Interviewer: The target is the chloroplast transcription termination factor MTERF1 of Arabidopsis thaliana: AGETSDTGILFREKLIYLQDLNVDPHKALRVNPSLRSAPISSVVSVETLLSSTGLSRPAVGRILDMFPDLLTSDPESEILPVLRFLSNEISISEQDIPKSISRCPRLLISSVDYQLRPALTFLKTLGFVGRDTITSRNTVLLVSNVERTLIPKIEYLEEGLGFTREEVAKMVVRSPALLTYSVDNNLVPKVEFFIEEMRGDVKELKRFPQYFSFSLERKIKPRHRLLKEHGILMPLSEMLKVSDGQFNHWLLELRLRSAERR

The starting antibody Fv is: VH: QVQLVESGGGVVRPGRSLRLSCAASGFTFSSYGINWVRQAPGKGLEWVAIISYDGSRTYYRDSVKGRFTISRDDSKNTLYLQMNSLRTEDTAVYYCARHPYLWSGYKTYGMDVWGLGTTVTVSS VL: DIVMTQSPLSLSVTPGEPASISCRSSQSLLHSNGYNYLDWYLQKPGHSPQLLIYLGSNRASGVPDRFSGSGSGTEYTLKISRVEAEDVGVYYCMQALQTPFTFGQGTKLEIK

Predicted starting complex, target first:
């Protein structure tokens, strides 16, 4: 008879195996109940495929702990197609495959046909081609839904800031992180502060899209407040690219120069 | 099933050429790197060459570099070894062998499928 | 090139008894990713080689659990807990860390 359910020694061996990988067995079983009946050989085959990419055992464990559904995936039909996509269609080198996976483990649970390839196709229309193509460093863009996530961000940059599609495409190709920021929780508040409080010209945001990578509360607002107190005008790049120590030192120097003019 | 079959071996004089073929079936050939490994009569195994899954990287043992060329034709699921300027010390059974699950043959974690070998004899 | 040295080169074992084969490399096969790039192969008489162990300690598909690999760095061991008649052949270790990949000299296992 087949082993359809086993709470004894074989099940405990599976739990020990998971613990050795630093996968929380309780969490894994809660997220993926099918794991209870899965043969340990199937689970080992998933680790074997992931390790073959060059991922370290701790990295494999972290990925499996993050996405326990992988533990019962068929390596050849469900995981290997993603690896082929990264290698053949994105052209990520063998050395960079494990880095890409470590940066974005969600790739491994994503459909090539329904998610990754459609996202890649859309990104190519924005100019992610040639020298500007998707790399191992920004594969996170491929796990974003085109209609629900990528398009709304593009449309906000066009309609909310008054930029053309061509201008927006250039911005996102130069600064792909723009496509990872929330419209409501990041882009909108930072644009509002820039226009209304800093009285900035939106064209500067086109030149310095890294503005959106800085904390509004911890960096943008405090530095703006200090510059305003001292009547100092400064381009965004000079204001934001330097460390707090260098900013404060520079501000002290400008205050000393201001005192000398009086 | 998963299979590799070598062909093209024979008896040739020193300085001549031979082309070995390795026909693959039962797996997605373009996803794997493939090796050539040889074994002289009564001797141990000796790695000869490897080609990556996409053919972009090839590596050879020093004694064959410049004389042997490994290549692949993914449309025919076939690996090749072009052997030029053959020497008597090239006499061996030649095996092709693949890596499991790899798109590249550079980093190996075991050659899991081997052919039966084809015999090359280089003698005057 | 990384030199692989096997010991012993020949081994005669009574059926049912354990066997142990050592493999030493001229430099560490432990990669920074935590894996040991060392494989073990068996070539039975008249056959092509077959994979037994990869990455130091992982059994290949279909390999009986009486075979086990261990070791790290420069020293590796293949153990057979209970030798059977079908285990006769030549055992090779191979480093797969860097090209040119290199085999040990082989260890001939015979039944006594």
């Amino acid at each position: 008879a087949g082993e359809t359910s086993d709470t004894g020694i074989l099940f405990r061996e599976k739990l020990i195996y998971l613990q050795d990988l630093n996968v929380d067995p309780h969490k894994a079983l809660r997220v993926n109940p099918s794991l209870r009946s899965a043969p340990i050989s199937s689970v080992v085959s998933v680790e074997t495929l992931l390790s073959s990419t060059g991922l370290s055992r701790p990295a494999v464990g972290r990925i499996l702990d993050m996405f326990p559904d992988l533990l019962t995936s068929d390596p050849e039909s469900e995981i290997l197609p993603v690896l082929r996509f990264l290698s053949n269609e994105i052209s990520i080198s063998e050395q960079d495959i494990p880095k890409s996976i470590s940066r974005c483990p969600r790739l491994l649970i994503s459909s090539v046909d329904y998610q990754l390839r459609p996202a890649l196709t859309f990104l190519k229309t924005l100019g992610f081609v040639g020298r500007d193509t998707i790399t191992s460093r920004n594969t996170v863009l491929l796990v974003s839904n085109v209609e629900r996530t990528l398009i709304p961000k593009i449309e906000y940059l066009e309609e909310g800031l008054g930029f053309t599609r061509e201008e927006v495409a250039k911005m996102v190709v130069r600064s792909p992180a723009l496509l990872t920021y929330s419209v409501d929780n990041n882009l909108v508040p930072k644009v509002e502060f820039f226009i209304e409080e800093m009285r900035g010209d939106v064209k500067e945001l086109k030149r310095f899209p890294q503005y959106f990578s800085f904390s509004l509360e911890r960096k943008i607002k405090p530095r703006h407040r200090l510059l305003k107190e001292h009547g100092i005008l400064m381009p965004l790049s000079e204001m934001l690219k330097v460390s707090d120590g260098q900013f404060n030192h520079w501000l002290l120097e400008l205050r000393l120069r201001s005192a000398e003019r009086r | 099933q998963v299979q590799l079959v070598e062909s093209g071996g024979g008896v040739v004089r020193p300085g001549r050429s031979l082309r070995l073929s390795c026909a693959a079936s039962g797996f997605t050939f373009s996803s794997y790197g493939i090796n050539w490994v040889r074994q002289a009569p009564g001797k141990g195994l000796e790695w000869v060459a490897i080609i990556s899954y996409d053919g972009s990287r090839t590596y050879y043992r020093d004694s064959v570099k410049g004389r042997f060329t490994i290549s692949r034709d993914d449309s025919k699921n076939t690996l090749y070894l072009q052997m030029n300027s053959l020497r008597t010390e090239d006499t061996a059974v030649y095996y092709c062998a693949r890596h499991p699950y790899l798109w590249s043959g550079y980093k190996t974690y075991g050659m899991d499928v081997w052919g039966l070998g084809t015999t090359v004899t280089v003698s005057s | 090139d990384i030199v692989m040295t096997q010991s012993p080169l020949s081994l005669s074992v009574t059926p049912g008894e354990p066997a142990s084969i050592s493999c030493r490399s001229s430099q560490s096969l432990l990669h920074s990713n935590g894996y040991n790039y060392l494989d073990w192969y068996l070539q039975k008489p008249g056959h092509s080689p077959q994979l037994l162990i990869y990455l130091g300690s992982n059994r290949a598909s279909g390999v009986p659990d009486r075979f086990s690999g261990s070791g790290s760095g420069t020293e590796y061991t293949l153990k057979i807990s209970r030798v059977e008649a079908e285990d006769v052949g030549v055992y090779y270790c191979m480093q797969a860390l860097q090209t040119p990949f290199t085999f040990g000299q082989g260890t001939k296992l015979e039944i006594k």

Designer: Every structure and every outcome here is a computational prediction, not an experimental measurement.

Interviewer: With the heavy chain (HC) and light chain (LC) each numbered sequentially, what does HC R57N/T58K/P100R/L102F with LC N58Y do?

Designer: It ranks better and becomes the running best. The start has no reliable placement on the target, but now HC R100 hydrogen-bonds to target S45, while LC Y58 lies against target V44 and E47 and hydrogen-bonds to E47 and R57. Tyrosine's ring and hydroxyl plausibly suit that mixed patch. The other new residues make no lasting contact, though credit cannot be assigned to any one swap.

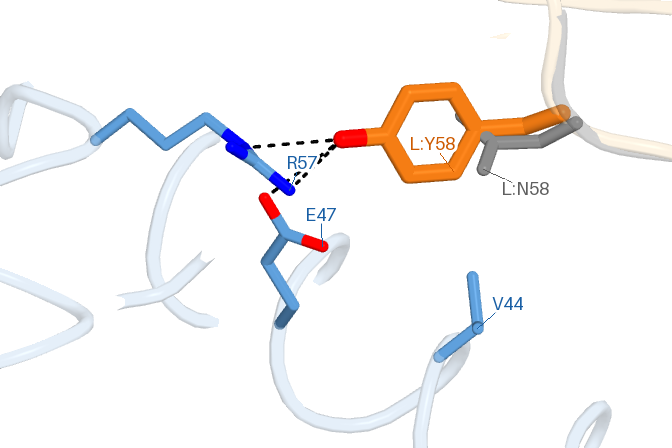
LC N58Y near target V44, E47 and R57, with the old binder overlaid on the new pose; the old side chain is gray, the new one orange and the target residues blue. Throughout, dashed lines are the polar contacts of just the one model drawn; only those that persist from model to model count as bonds in the text.

Interviewer: What about HC R100P/Y109F with LC A60F?

Designer: The calculation disfavors it. In the running best, HC R100 bonds to target S45, HC Y109 rests on target T48, S51 and S52 and bonds to the S51 backbone, and LC A60 has no stable partner. The variant cannot be placed reliably, so blaming lost hydrogen bonds is only a guess.

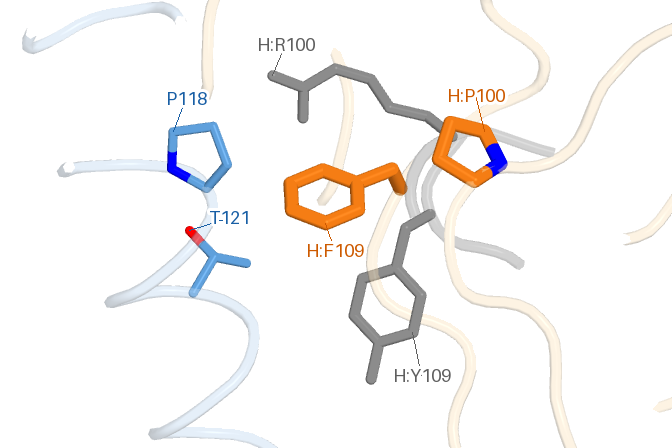
HC Y109F/R100P with target P118 and T121, the old binder overlaid on the new pose.

Interviewer: And HC S30D/Y53W with LC L55W?

Designer: It ranks about the same and is not kept. HC D30 adds a salt bridge to target R84, HC W53 trades a hydrogen bond to target S87 for packing against S87 and N88, and LC W55 reaches target E47, T48 and S51. Among other shifts, HC Y32 loses target E76, so gains and losses may cancel.

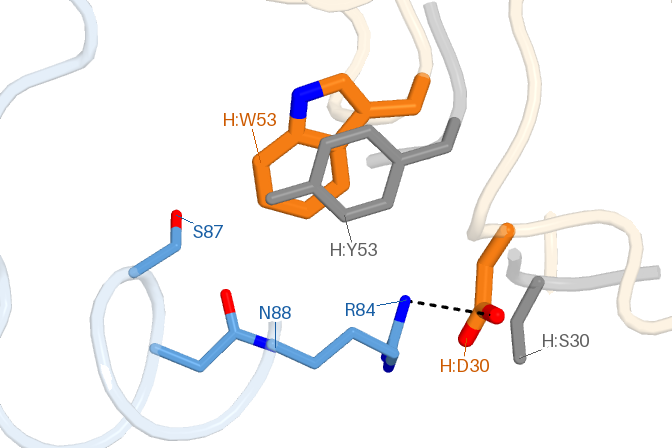
HC Y53W/S30D with target R84, S87 and N88.

Interviewer: How does HC S31N/K107R with LC L55W fare?

Designer: Predicted affinity is essentially unchanged, and the running best stays. Beforehand, HC S31 touches target L80 and hydrogen-bonds to R84, while the other two positions have no steady partners. The variant's pose is too uncertain for contacts to explain the tie.

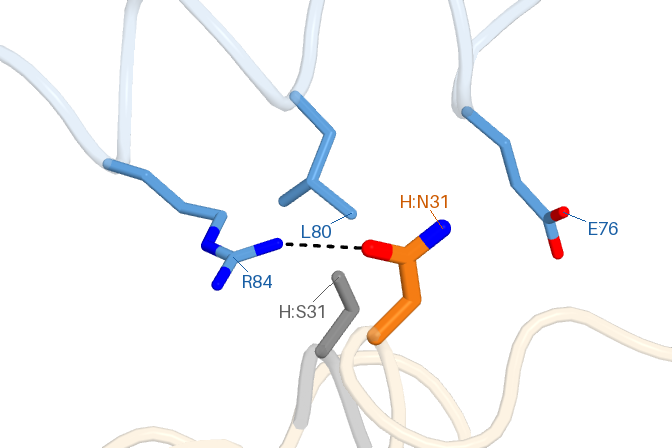
HC S31N with target E76, L80 and R84.

Interviewer: What does reversing an earlier swap with HC N57R do?

Designer: The ranking holds level, so asparagine stays. Arginine forms a salt bridge with target E94 where asparagine has no lasting contact. An exposed charge pair may barely repay the cost of shedding water and fixing a flexible side chain.

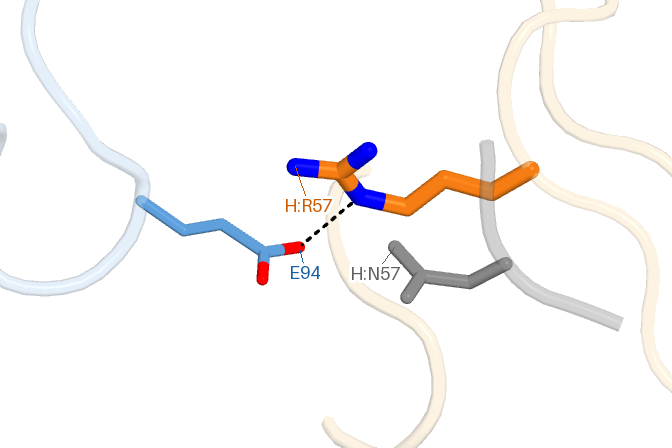
HC N57R with target E94.

Interviewer: What comes of HC S30D/S31N/F102I?

Designer: Predicted affinity increases, making this the running best. HC N31 keeps serine's contacts with target L80 and R84 and adds a hydrogen bond to E76, plausibly because the longer amide can both donate and accept. HC D30 loses a backbone bond to target R84 and, like HC I102, only grazes that residue. Elsewhere, HC Y109 gains a bond to the target S52 backbone, and LC Y54 loses one to target T48. The gain belongs to the swaps as a group.

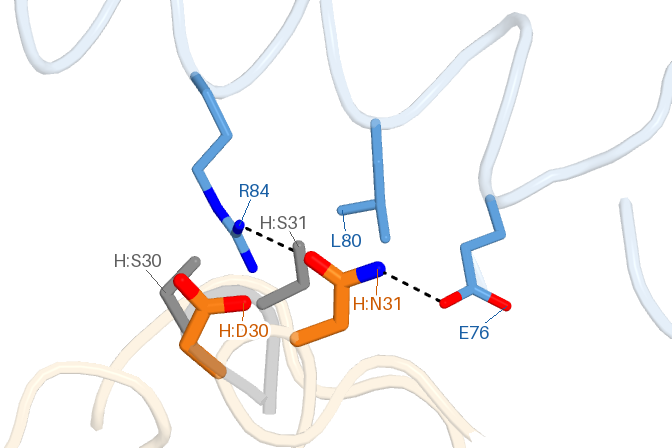
HC S31N/S30D with target E76, L80 and R84.

Interviewer: From there, what about HC Y53W/R100P with LC L55W?

Designer: The calculation has no clear preference, so none is carried forward. Either ring at HC 53 leans on target R84. HC P100 gives up arginine's hydrogen bond, which in the running best goes to target T48, while LC W55 covers T48 more fully than leucine. HC N31 and Y109 also lose bonds as HC Y101 and W103 gain contacts. Arginine at HC 100 thus appears dispensable in this company.

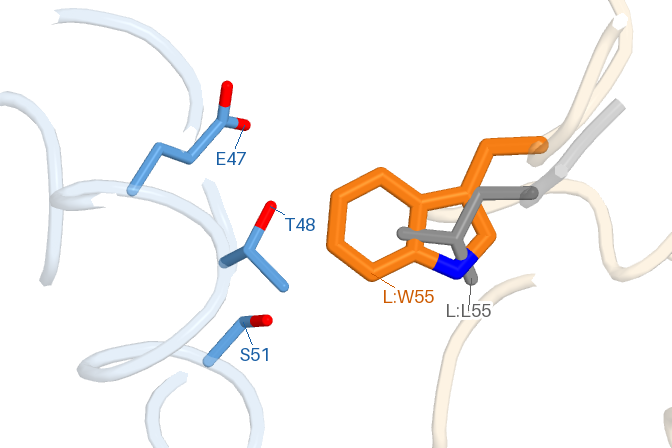
LC L55W with target E47, T48 and S51.

Interviewer: And HC I102T/Y106K?

Designer: It ties with the running best, which stands. HC T102 loses a faint contact with target R84, and HC K106, like the tyrosine, merely brushes target E94 despite its complementary charge. Both positions seem peripheral, and contacts gained and lost elsewhere may balance.

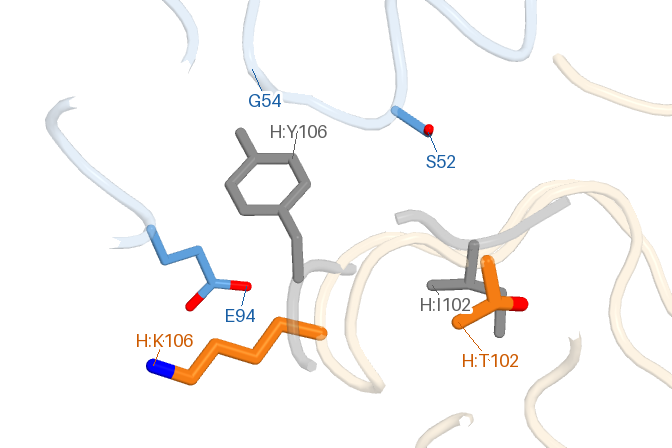
HC Y106K/I102T with target S52, G54 and E94.

Interviewer: What happens with HC Y109F alone?

Designer: It ranks worse and is set aside. The tyrosine hydrogen-bonds to target S51 and the backbones of T48 and S52. Phenylalanine lacks the hydroxyl and keeps only the packing against S52. HC W103 also shifts from target S87 and I97 to L80. The lost bonds probably matter in this background.

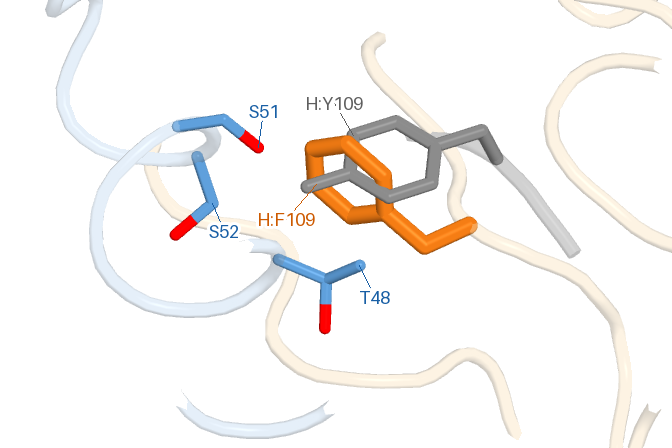
HC Y109F with target T48, S51 and S52.

Interviewer: And HC Y109F together with LC H31Y?

Designer: The pair is favored by the calculation and becomes the running best. HC F109 again lacks the hydrogen bonds, but sits against both target T48 and S52, and LC Y58 also reaches T48. Since HC Y109F alone ranks worse, LC H31Y makes the difference here. Yet neither histidine nor tyrosine there holds a target contact, so the effect may be indirect, perhaps through loop shape.

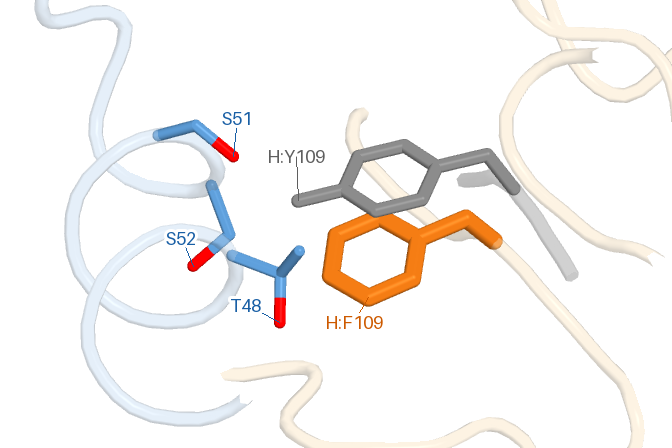
HC Y109F in the paired variant, with target T48, S51 and S52.

Interviewer: How about HC D30Y/W103L?

Designer: Predicted affinity hardly moves, and neither swap is kept. HC Y30 replaces the running best's salt bridge to target R84 with packing and a backbone hydrogen bond. HC L103 meets target L80 and L83, whereas tryptophan meets T53, S87 and I97. This region seems to accept more than one hydrophobic arrangement.

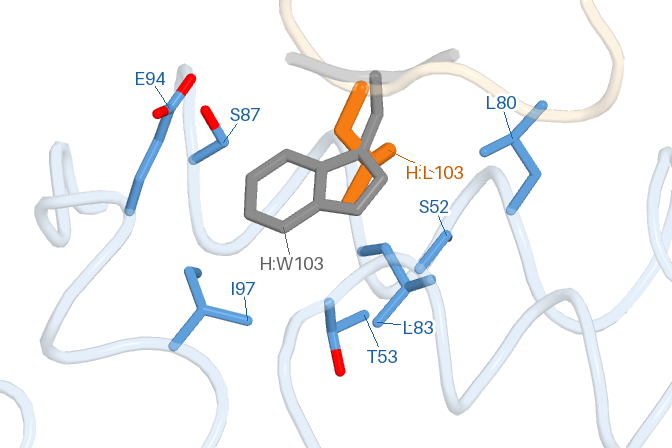
HC W103L with target residues including T53, L80, L83, S87 and I97.

Interviewer: What does HC M111F do?

Designer: Predicted affinity decreases sharply, so methionine stays. Neither residue has a steady target contact. LC Y54 and Y58 stop packing against target T48, although Y54 gains a hydrogen bond to it and HC W103 and F109 add contacts. These shifts do not readily explain so large a drop. The rigid ring may disturb the base of the third HC binding loop or its fit against the LC.

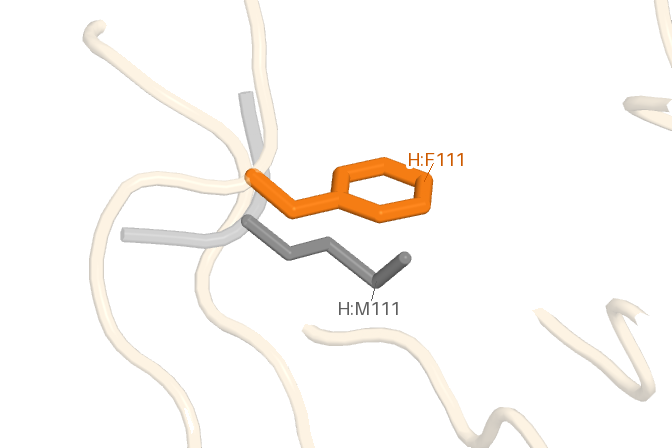
HC M111F, with no target residue near enough to draw.

Interviewer: And HC S104T with LC L55W?

Designer: It ranks far worse and is dropped. In the running best, HC S104 nestles against target E94 and hydrogen-bonds to it, while LC L55 rests on target T48. The variant has no dependable pose. Threonine's extra methyl might crowd the E94 site, and LC W55 does appear in earlier ties, but those have other backgrounds, so neither swap can take sole blame.

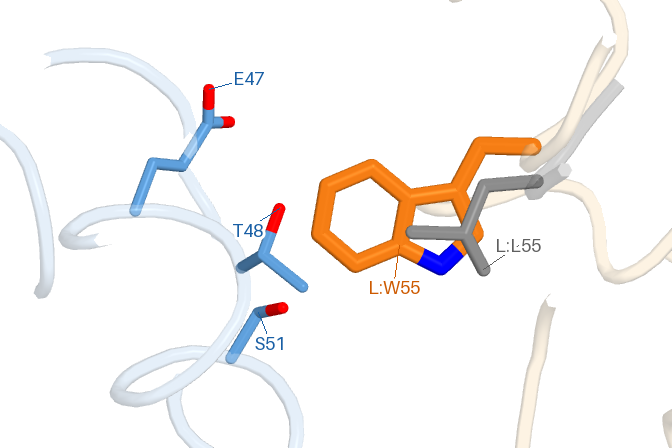
LC L55W with target E47, T48 and S51.

Interviewer: What about HC D30S?

Designer: It ranks about level, and aspartate stays. Serine gives up the salt bridge and only skims target R84, while the backbones of HC N31 and I102 gain hydrogen bonds to that arginine. They may compensate, leaving the negative charge optional.

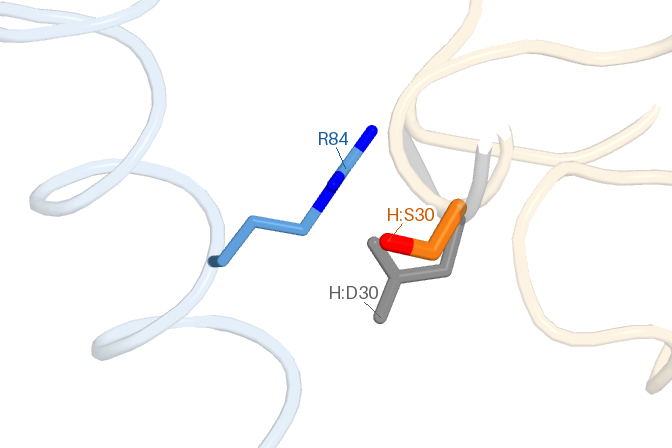
HC D30S with target R84.

Interviewer: Which design is best overall?

Designer: The one carrying HC S30D/S31N/R57N/T58K/P100R/L102I/Y109F and LC H31Y/N58Y. It ranks far better than the start, with a moderately confident predicted interface. Its sequence is: VH: QVQLVESGGGVVRPGRSLRLSCAASGFTFDNYGINWVRQAPGKGLEWVAIISYDGSNKYYRDSVKGRFTISRDDSKNTLYLQMNSLRTEDTAVYYCARHRYIWSGYKTFGMDVWGLGTTVTVSS VL: DIVMTQSPLSLSVTPGEPASISCRSSQSLLYSNGYNYLDWYLQKPGHSPQLLIYLGSYRASGVPDRFSGSGSGTEYTLKISRVEAEDVGVYYCMQALQTPFTFGQGTKLEIK

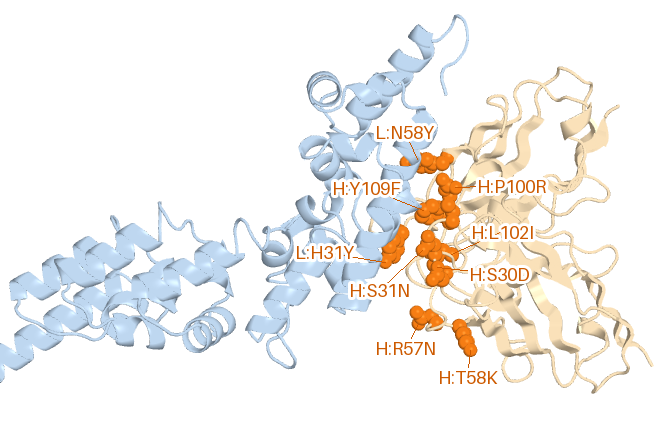
The whole final complex, with the target pale blue, the binder pale orange and side chains that differ from the start as orange spheres.

Interviewer: So what does this target want from a binder?

Designer: The predictions favor rings laid against its helices, with hydrogen bonds around them. Along target V44 to S52, that means tyrosines at LC 35 and 58, which pack and also bond to E47, supported by LC Y54 and L55 and HC Y101. HC 109 also supplies a ring, with phenylalanine favored over tyrosine only alongside LC Y31.

Along target E76 to I97, the favored design uses an amide at HC 31 for target L80 and R84, tyrosine at HC 32 for E76, an aromatic at HC 53 for R84, a hydrophobic side chain at HC 103, and a small hydroxyl at HC 104 for E94.

Salt bridges from HC 30 or 57 bring no clear predicted gain, and no variant with tryptophan at LC 55 ranks better. The calculation argues against removing the HC Y109 hydroxyl on its own, and strongly against HC S104T with LC L55W, or phenylalanine at HC 111, even though that position has no steady contact with the target.